Designing a minibinder for an Lrp/AsnC family transcriptional regulator

Target, an Lrp/AsnC family transcriptional regulator from Alphaproteobacteria: MALVFVQFRCTPGTTYAVADAIWDREVVSEMYSTSGDYDLIAKVYIPDDQDSGHYLSSKLFDIPDIQRTLTTMTFKAF

Starting binder: DDDDDTKSVRITLIDRNGNTKTFDASGSSANPTATATIEFDNPGGPDITVEVEVEFDPDEGLVLITLDMNDIDSVTAERID

This is the structural model for those sequences.
Amino acid sequence: MALVFVQFRCTPGTTYAVADAIWDREVVSEMYSTSGDYDLIAKVYIPDDQDSGHYLSSKLFDIPDIQRTLTTMTFKAF
Amino acid sequence: DDDDDTKSVRITLIDRNGNTKTFDASGSSANPTATATIEFDNPGGPDITVEVEVEFDPDEGLVLITLDMNDIDSVTAERID
Repeated sequence: MALVFVQFRCTPGTTYAVADAIWDREVVSEMYSTSGDYDLIAKVYIPDDQDSGHYLSSKLFDIPDIQRTLTTMTFKAF
Repeated sequence: DDDDDTKSVRITLIDRNGNTKTFDASGSSANPTATATIEFDNPGGPDITVEVEVEFDPDEGLVLITLDMNDIDSVTAERID
């Protein structure tokens, strides 16, 4: 499992609906509301046999009203 | 005395068209962040431009890579020996 953090900027007024849709995809372990440029942050574990961008886009990024995302990948490289 | 805590990784991005770009990044406890701008040709549309932030945490052995994944299918990082 790869650990990834994704921030979402939602169309104004849609954040609860987007959050519900994200939860319903059953890929997020934790999620929180944020302030500033993004509205939500989610903690996602990606299976090791999946491309990270393909997994995220197929599972999460097709949800309506997501305007922008920012993804932080973690690698145990050393 | 701590000059050997500099770490390097080779980062490979694959865009949604299957095109691959590879670049190297280095960091240390004193200078833990590197940035890169990576461009992919995108026939039939605007070029794909990705700004990548790389953060090194040598004490934890981690590399954190931050980018907009809208047009990116895959990000991998490999220690450079």

All structures here are models, and every effect on binding is a computed estimate that no experiment has tested.

1. Q: How do the binder replacements P58I, A77E and D81N rate as a change to binding? A: Beneficial, by prediction. Binder position 77, on strand 6, rests against target F75 as either alanine or glutamate. Loop positions 58 and 81 make no lasting contact before or after, while binder V63 newly packs against target A77. The gain cannot be assigned to any one replacement, and all three carry forward in the current lead.

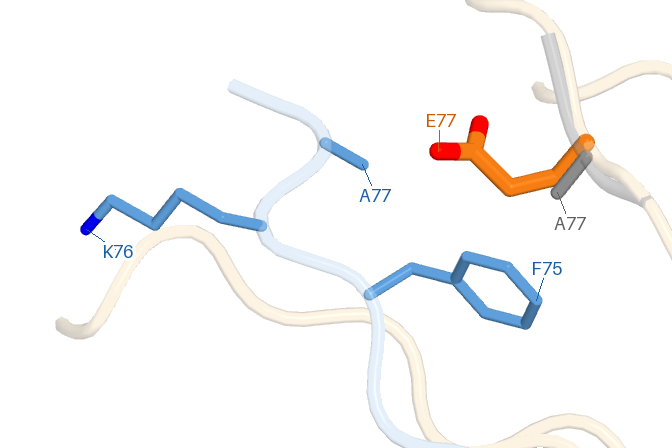
A77E beside target F75, K76 and A77, with the old side chain gray, the new one orange and the target's residues blue. Throughout, dashed lines are the polar contacts of just the one model drawn; some don't hold up in repeat predictions, and the text doesn't count them.

2. Q: Do E60R, L62G and M69P undermine what the current lead does well? A: Yes, severely: the model finds no reliable bound arrangement. In the lead, binder loop residue E60 hydrogen-bonds through the backbone to target K76, L62 on strand 5 packs against that lysine, and loop residue M69 touches target S52 and T71. Glycine has no side chain to pack and proline constrains the backbone, so either could unsettle the interface.

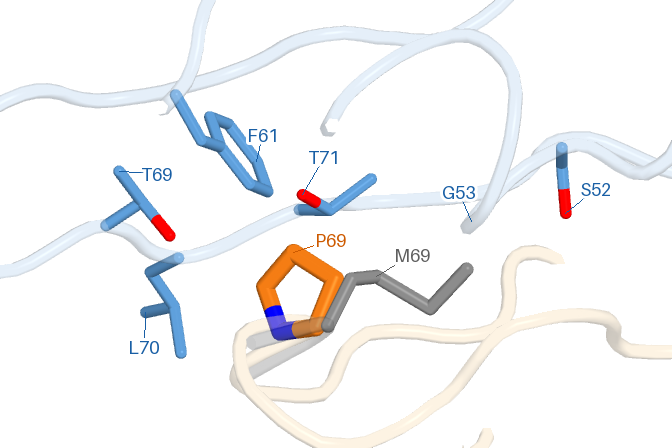
M69P, laid onto the earlier design's pose, with target S52, G53, F61, T69, L70 and T71.

3. Q: Would E77M make binding worse or better? A: Neither, according to the prediction. Methionine keeps the contact with target F75 and also reaches target A77, while binder V63 loses its own contact with that alanine. The trade appears even, which suggests that a negative charge is not essential here. The lead keeps E77.

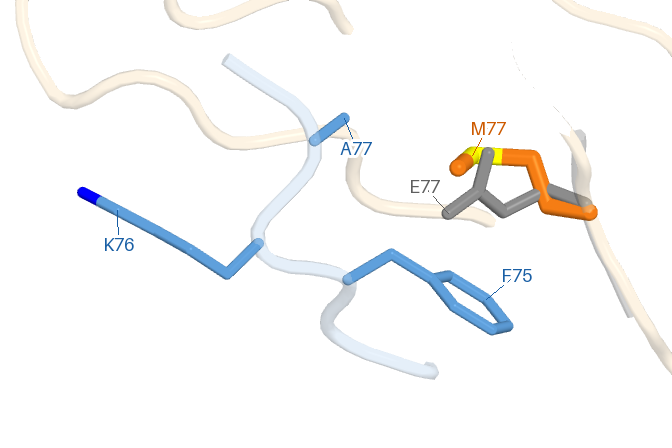
E77M beside target F75, K76 and A77.

4. Q: How do I58S, I65A and E77R rate? A: Very harmful, most likely, with no dependable placement on the target. In the lead, binder I65 on strand 5 pairs its backbone with target M73 and lays its side chain against target F75. Alanine would remove most of that nonpolar surface. This is a plausible cause, but the charge reversal at binder 77 and the serine in the loop at 58 may contribute.

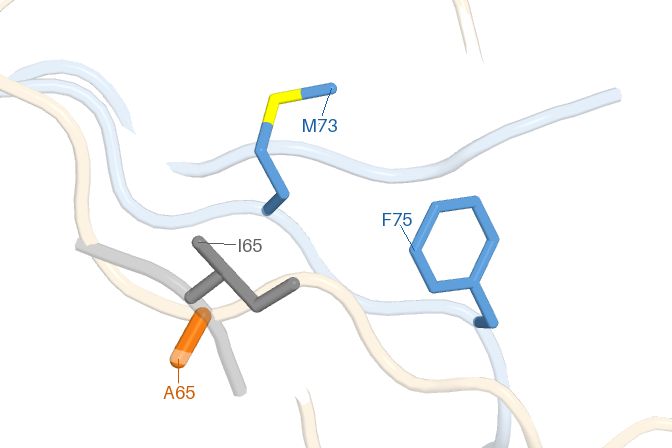
I65A with target M73 and F75.

5. Q: Does V63L undermine the current lead? A: No, it is predicted to build on it. On binder strand 5, leucine keeps valine's backbone hydrogen bonding with target F75 and its packing against target A77 and F78. Its extra carbon may fill this nonpolar site more fully, though the contacts alone do not show why it wins. Binder E60 loses its bond to target K76, and binder V75 eases away from target F75. L63 joins the lead.

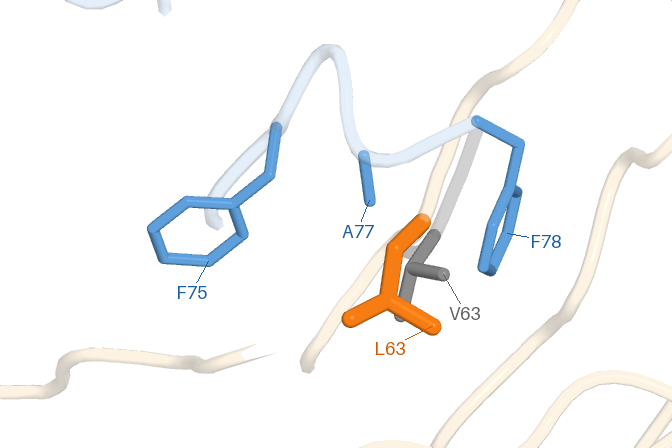
V63L among target F75, A77 and F78.

6. Q: Would F56L, V75T and E77K make binding worse or better? A: Much worse in the model, which cannot place this variant with confidence. Binder F56, on strand 4, packs against target F78 in the lead, and leucine gives up that pairing of aromatic rings. On strand 6, threonine adds a hydroxyl where binder V75 grazes target S52, M73 and F75, and lysine reverses a charge beside target F75. Their effects cannot be separated.

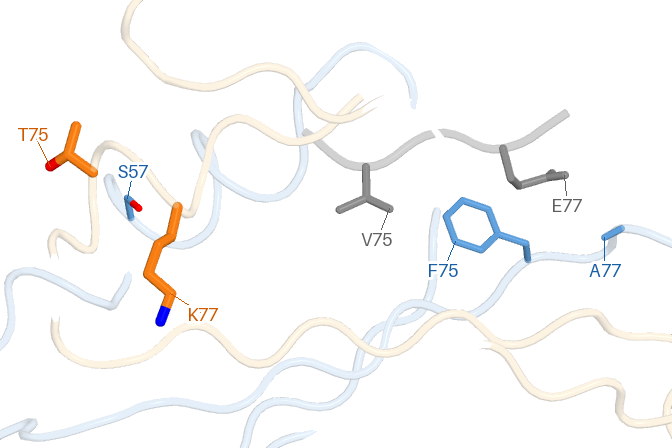
E77K and V75T, laid onto the earlier design's pose, with target S57, F75 and A77.

7. Q: How do F56Y, L63A and V75A rate? A: Strongly harmful, by prediction. Binder A63 still pairs its backbone with target F75 but no longer packs against target A77 or F78. Binder Y56 and V9 also fail to hold target F78, while binder A75 touches target M73. Backbone pairing is apparently not enough when the side chains around target F78 fall away.

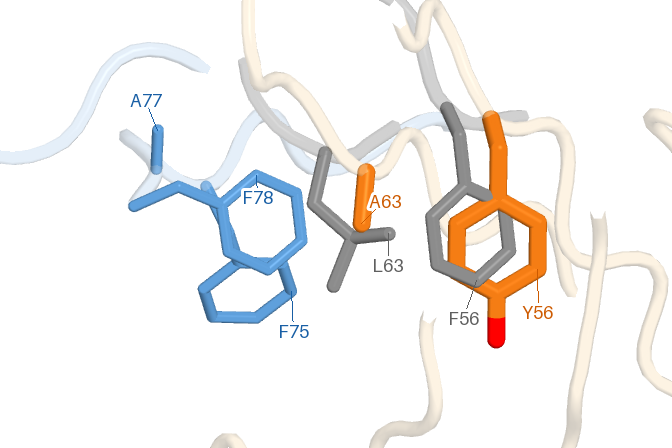
L63A and F56Y with target F75, A77 and F78.

8. Q: Do L62T, I65F and N70D undermine the current lead? A: Yes, the predicted loss is large. Binder T62 still touches target K76, F65 keeps isoleucine's contacts with target M73 and F75, and loop position 70 remains at the fringe. Binder E60 regains its bond to target K76, but binder L63 loses target F78. The rigid ring at 65 may shift the fit, although the contacts explain little of so large a drop.

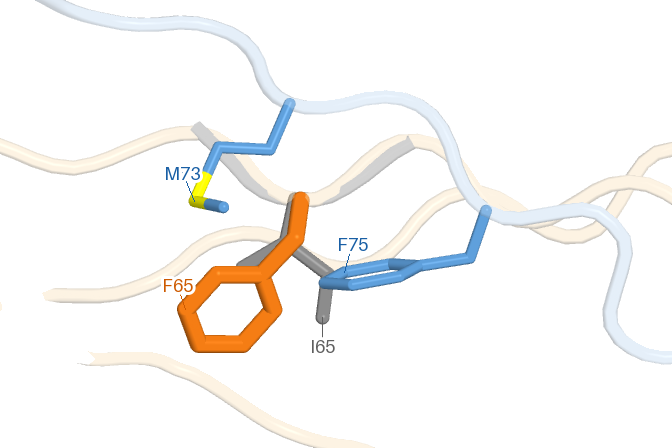
I65F against target M73 and F75.

9. Q: Would I38V make binding worse or better? A: Neither, as modeled. This position on binder strand 3 has no lasting contact with the target as either residue. Both are nonpolar, branched and well suited to strands, so the lost carbon probably matters little. The lead keeps I38.

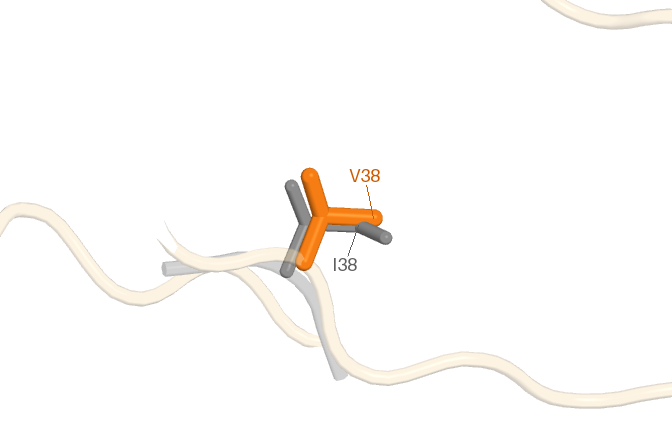
I38V, with no target residue close enough to be drawn.

10. Q: How does L62D rate as a change to binding? A: Very harmful, most likely. Binder L62 packs against target K76, and aspartate replaces that packing with a salt bridge. Elsewhere, binder V9 loses target F78, while binder I58, E60 and M69 gain contacts. The charge pair may not repay the cost of stripping away water and losing leucine's nonpolar surface, and aspartate is also a poor strand former. A new salt bridge does not guarantee a better design.

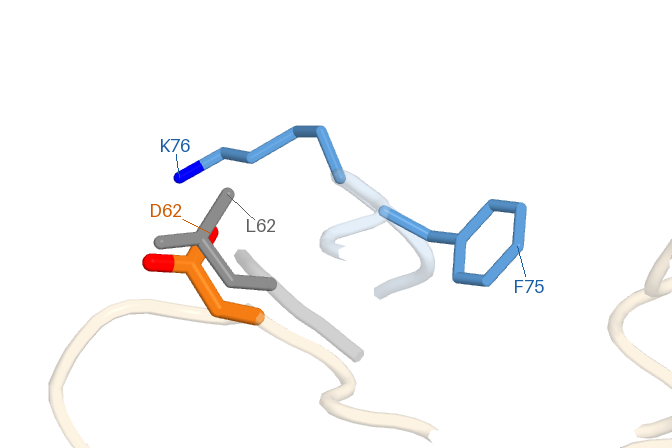
L62D beside target F75 and K76.

11. Q: Do G61N, L64F and L67F, all on binder strand 5, undermine the current lead? A: Yes, substantially, by prediction. Binder G61 pairs its backbone with target A77 and F78; asparagine keeps the bond to A77 but only packs against F78. Binder F64 touches target T72 and T74 as leucine does, and F67 keeps its backbone bond to target T71 while adding packing on target M73. The lost backbone bond may outweigh the added contacts, or the rings may fit poorly.

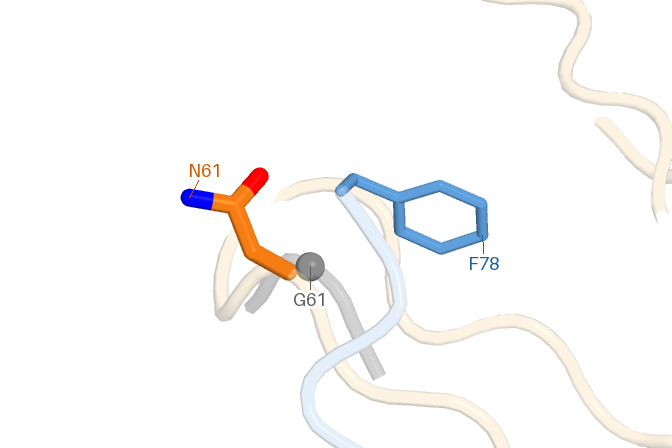
G61N next to target F78.

12. Q: Would L62I, D68Q and M69Q make binding worse or better? A: Far worse, in the prediction. Binder I62 loses the packing on target K76, and loop position 68 stays peripheral. Binder Q69 leaves target S52 for G53 and M73, and adds a hydrogen bond to target T71. Nearby, binder D73 loses its backbone bond to target H54 and binder S74 leaves target D51. The new polar contacts apparently do not offset these losses.

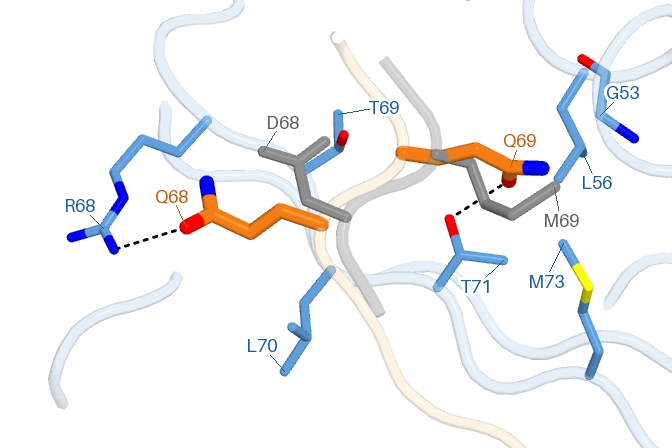
M69Q and D68Q with target G53, L56, R68, T69, L70, T71 and M73.

13. Q: How do L62W, I65L and D68K rate? A: Seriously harmful, it is predicted, and no trustworthy complex emerges. Tryptophan puts a much bulkier group where binder L62 meets target K76. Leucine at 65 matches isoleucine's size but branches differently, which could matter against target F75. Lysine reverses the charge of a loop residue that only brushes target T69 and L70. The cause remains unresolved.

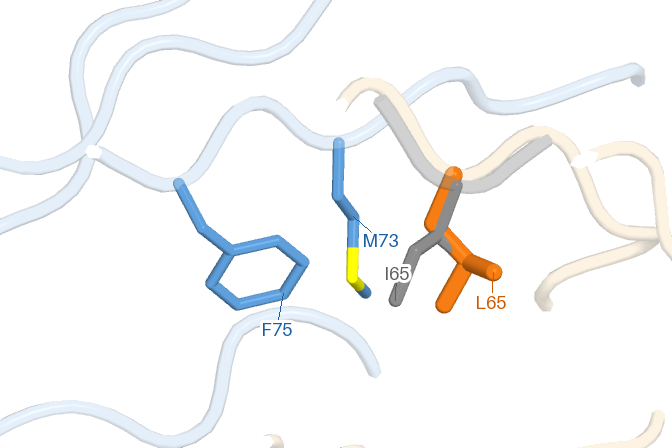
I65L with target M73 and F75.

14. Q: Do L62Q, L64Q and E77R undermine the current lead? A: Yes, the model shows a clear loss, though not a drastic one. Binder Q62 gives up packing on target K76, while Q64 still lies against target T72 and T74. Binder R77 keeps its contact with target F75 and adds a hydrogen bond to the backbone of target K76. Glutamine's carbon chain may stand in partly for leucine while offering less nonpolar cover.

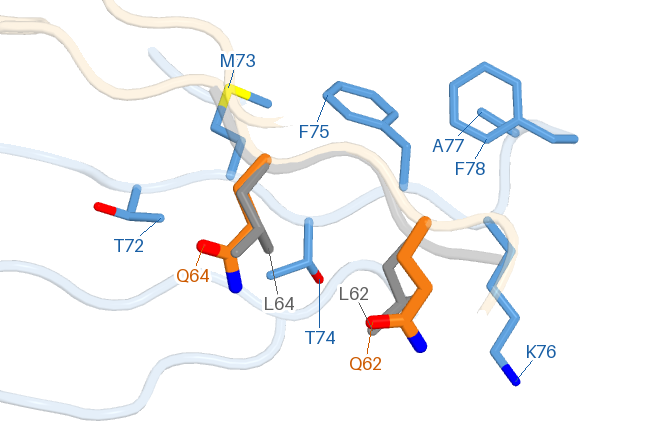
L64Q and L62Q along target T72, M73, T74, F75, K76, A77 and F78.

15. Q: Would L63W make binding worse or better? A: Much worse, by prediction. Tryptophan keeps the backbone bond to target F75 and packs against target F75, A77 and F78, but binder V9 and F56 both lose target F78. The large ring probably crowds out its neighbors. Together with V63L, this suggests a site with room for leucine but not for much more.

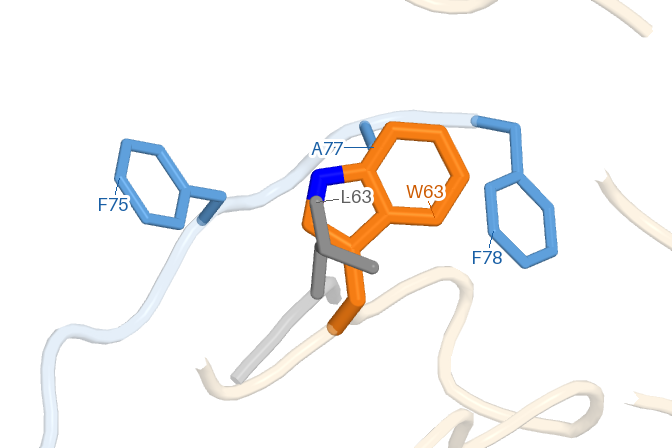
L63W among target F75, A77 and F78.

16. Q: How do T66H, I72Q and E77L rate? A: Very harmful, most likely, as the binding position becomes uncertain. In the lead, binder T66 on strand 5 packs against target L70 and hydrogen-bonds to target T72, and the larger histidine may be unable to do both. Binder loop residue I72 only skims target G53, but glutamine there could disturb the binder's own packing. Leucine beside target F75 is not tested alone either.

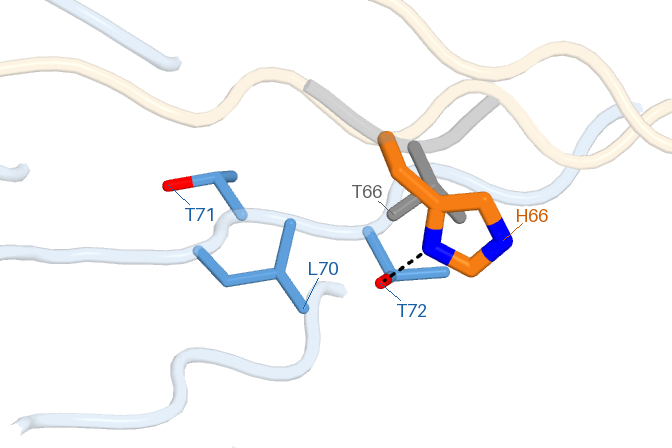
T66H with target L70, T71 and T72.

17. Q: Do L62V, L63N and S74Q undermine the current lead? A: Yes, heavily, and the prediction yields no convincing complex. Asparagine puts a polar amide where binder L63 packs against target A77 and F78, a likely mismatch. Valine also shortens the side chain facing target K76, and glutamine enlarges the one on strand 6 that touches target D51, so the loss may be shared.

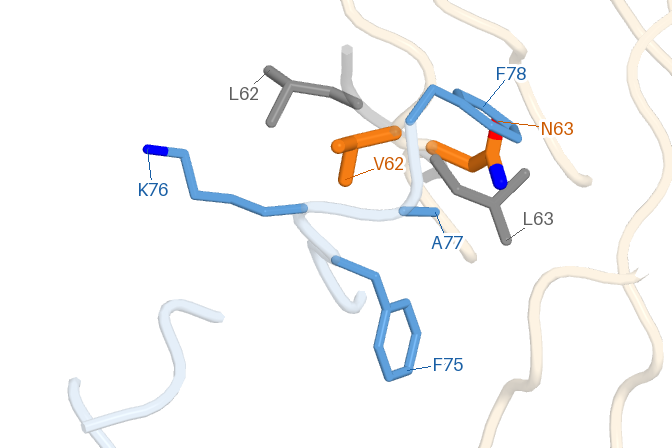
L63N and L62V, laid onto the earlier design's pose, with target F75, K76, A77 and F78.

18. Q: Would L63D, D68H and E77Q make binding worse or better? A: Far worse, as computed, with no well-defined bound state. Aspartate would bury a charge in the nonpolar site formed by target F75, A77 and F78. That seems costlier than histidine at the peripheral binder position 68 or glutamine at the fairly tolerant 77, although this variant does not isolate it.

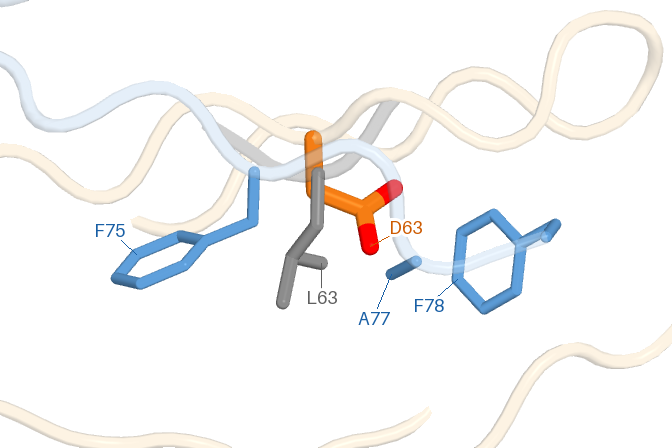
L63D, laid onto the earlier design's pose, with target F75, A77 and F78.

19. Q: How do K7V, R16K and D73R rate? A: Beneficial, by prediction. On binder strand 1, valine packs against target F78 as lysine does, but without a charge. On strand 6, R73 keeps the backbone bonds to target G53 and H54 and adds packing against target D51, where a positive side chain may suit better than a negative one. Loop position 16 has no lasting contact either way. Binder I58 gains target F78 as V9 and L63 lose it, and binder M69 gains target F61. The replacements share the credit and all carry forward.

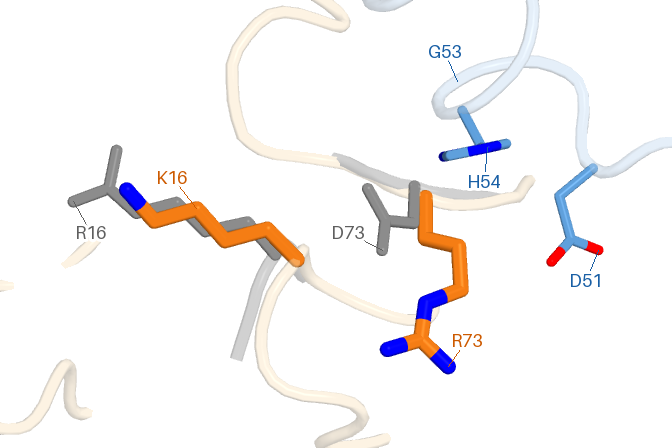
D73R and R16K with target D51, G53 and H54.

This variant is the best overall. It carries K7V, R16K, P58I, V63L, D73R, A77E and D81N, and is predicted to bind far better than the start, with a confidently modeled interface.

Final binder: DDDDDTVSVRITLIDKNGNTKTFDASGSSANPTATATIEFDNPGGPDITVEVEVEFDIDEGLLLITLDMNDIRSVTEERIN

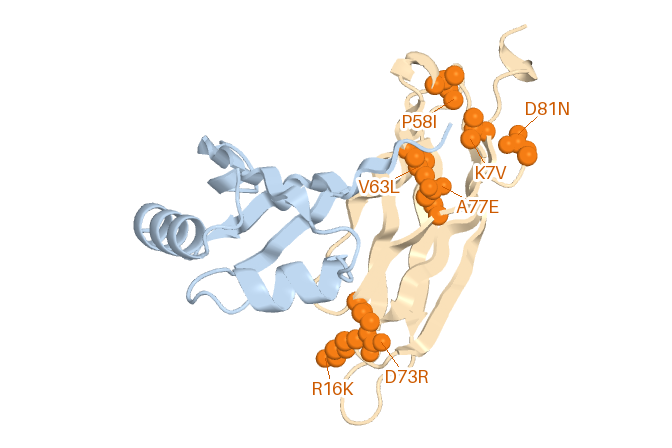
The whole final complex, with the target pale blue, the binder pale orange and the side chains that differ from the start as orange spheres.

For this target, the predictions favor a binder strand that pairs backbone to backbone with the target's own: binder G61 with target A77 and F78, L63 with F75, I65 with M73, and L67 with T71. They favor medium-sized nonpolar side chains along it. The clearest cases are leucine at binder 63, beside target F75 and A77, and leucine at 62, against target K76. With less direct evidence, they favor keeping binder G61, I65 against target F75, L64 over target T72 and T74, and T66 with its hydrogen bond to target T72.

At one end, the best model surrounds target F78 with nonpolar binder residues V7, F56 and I58, along with R79. At the other, binder M69 packs against target S52, F61 and T71, while R73 bonds to the backbone of target G53 and H54 and sits with binder S74 beside target D51. Binder 77 accepts glutamate or methionine about equally.

The predictions disfavor tryptophan at binder 63 and aspartate at 62, even with its salt bridge. Judging from combined replacements only, they also disfavor tiny or polar side chains at 63, a change of size or shape at 65, and changes that strip the packing from around target F78.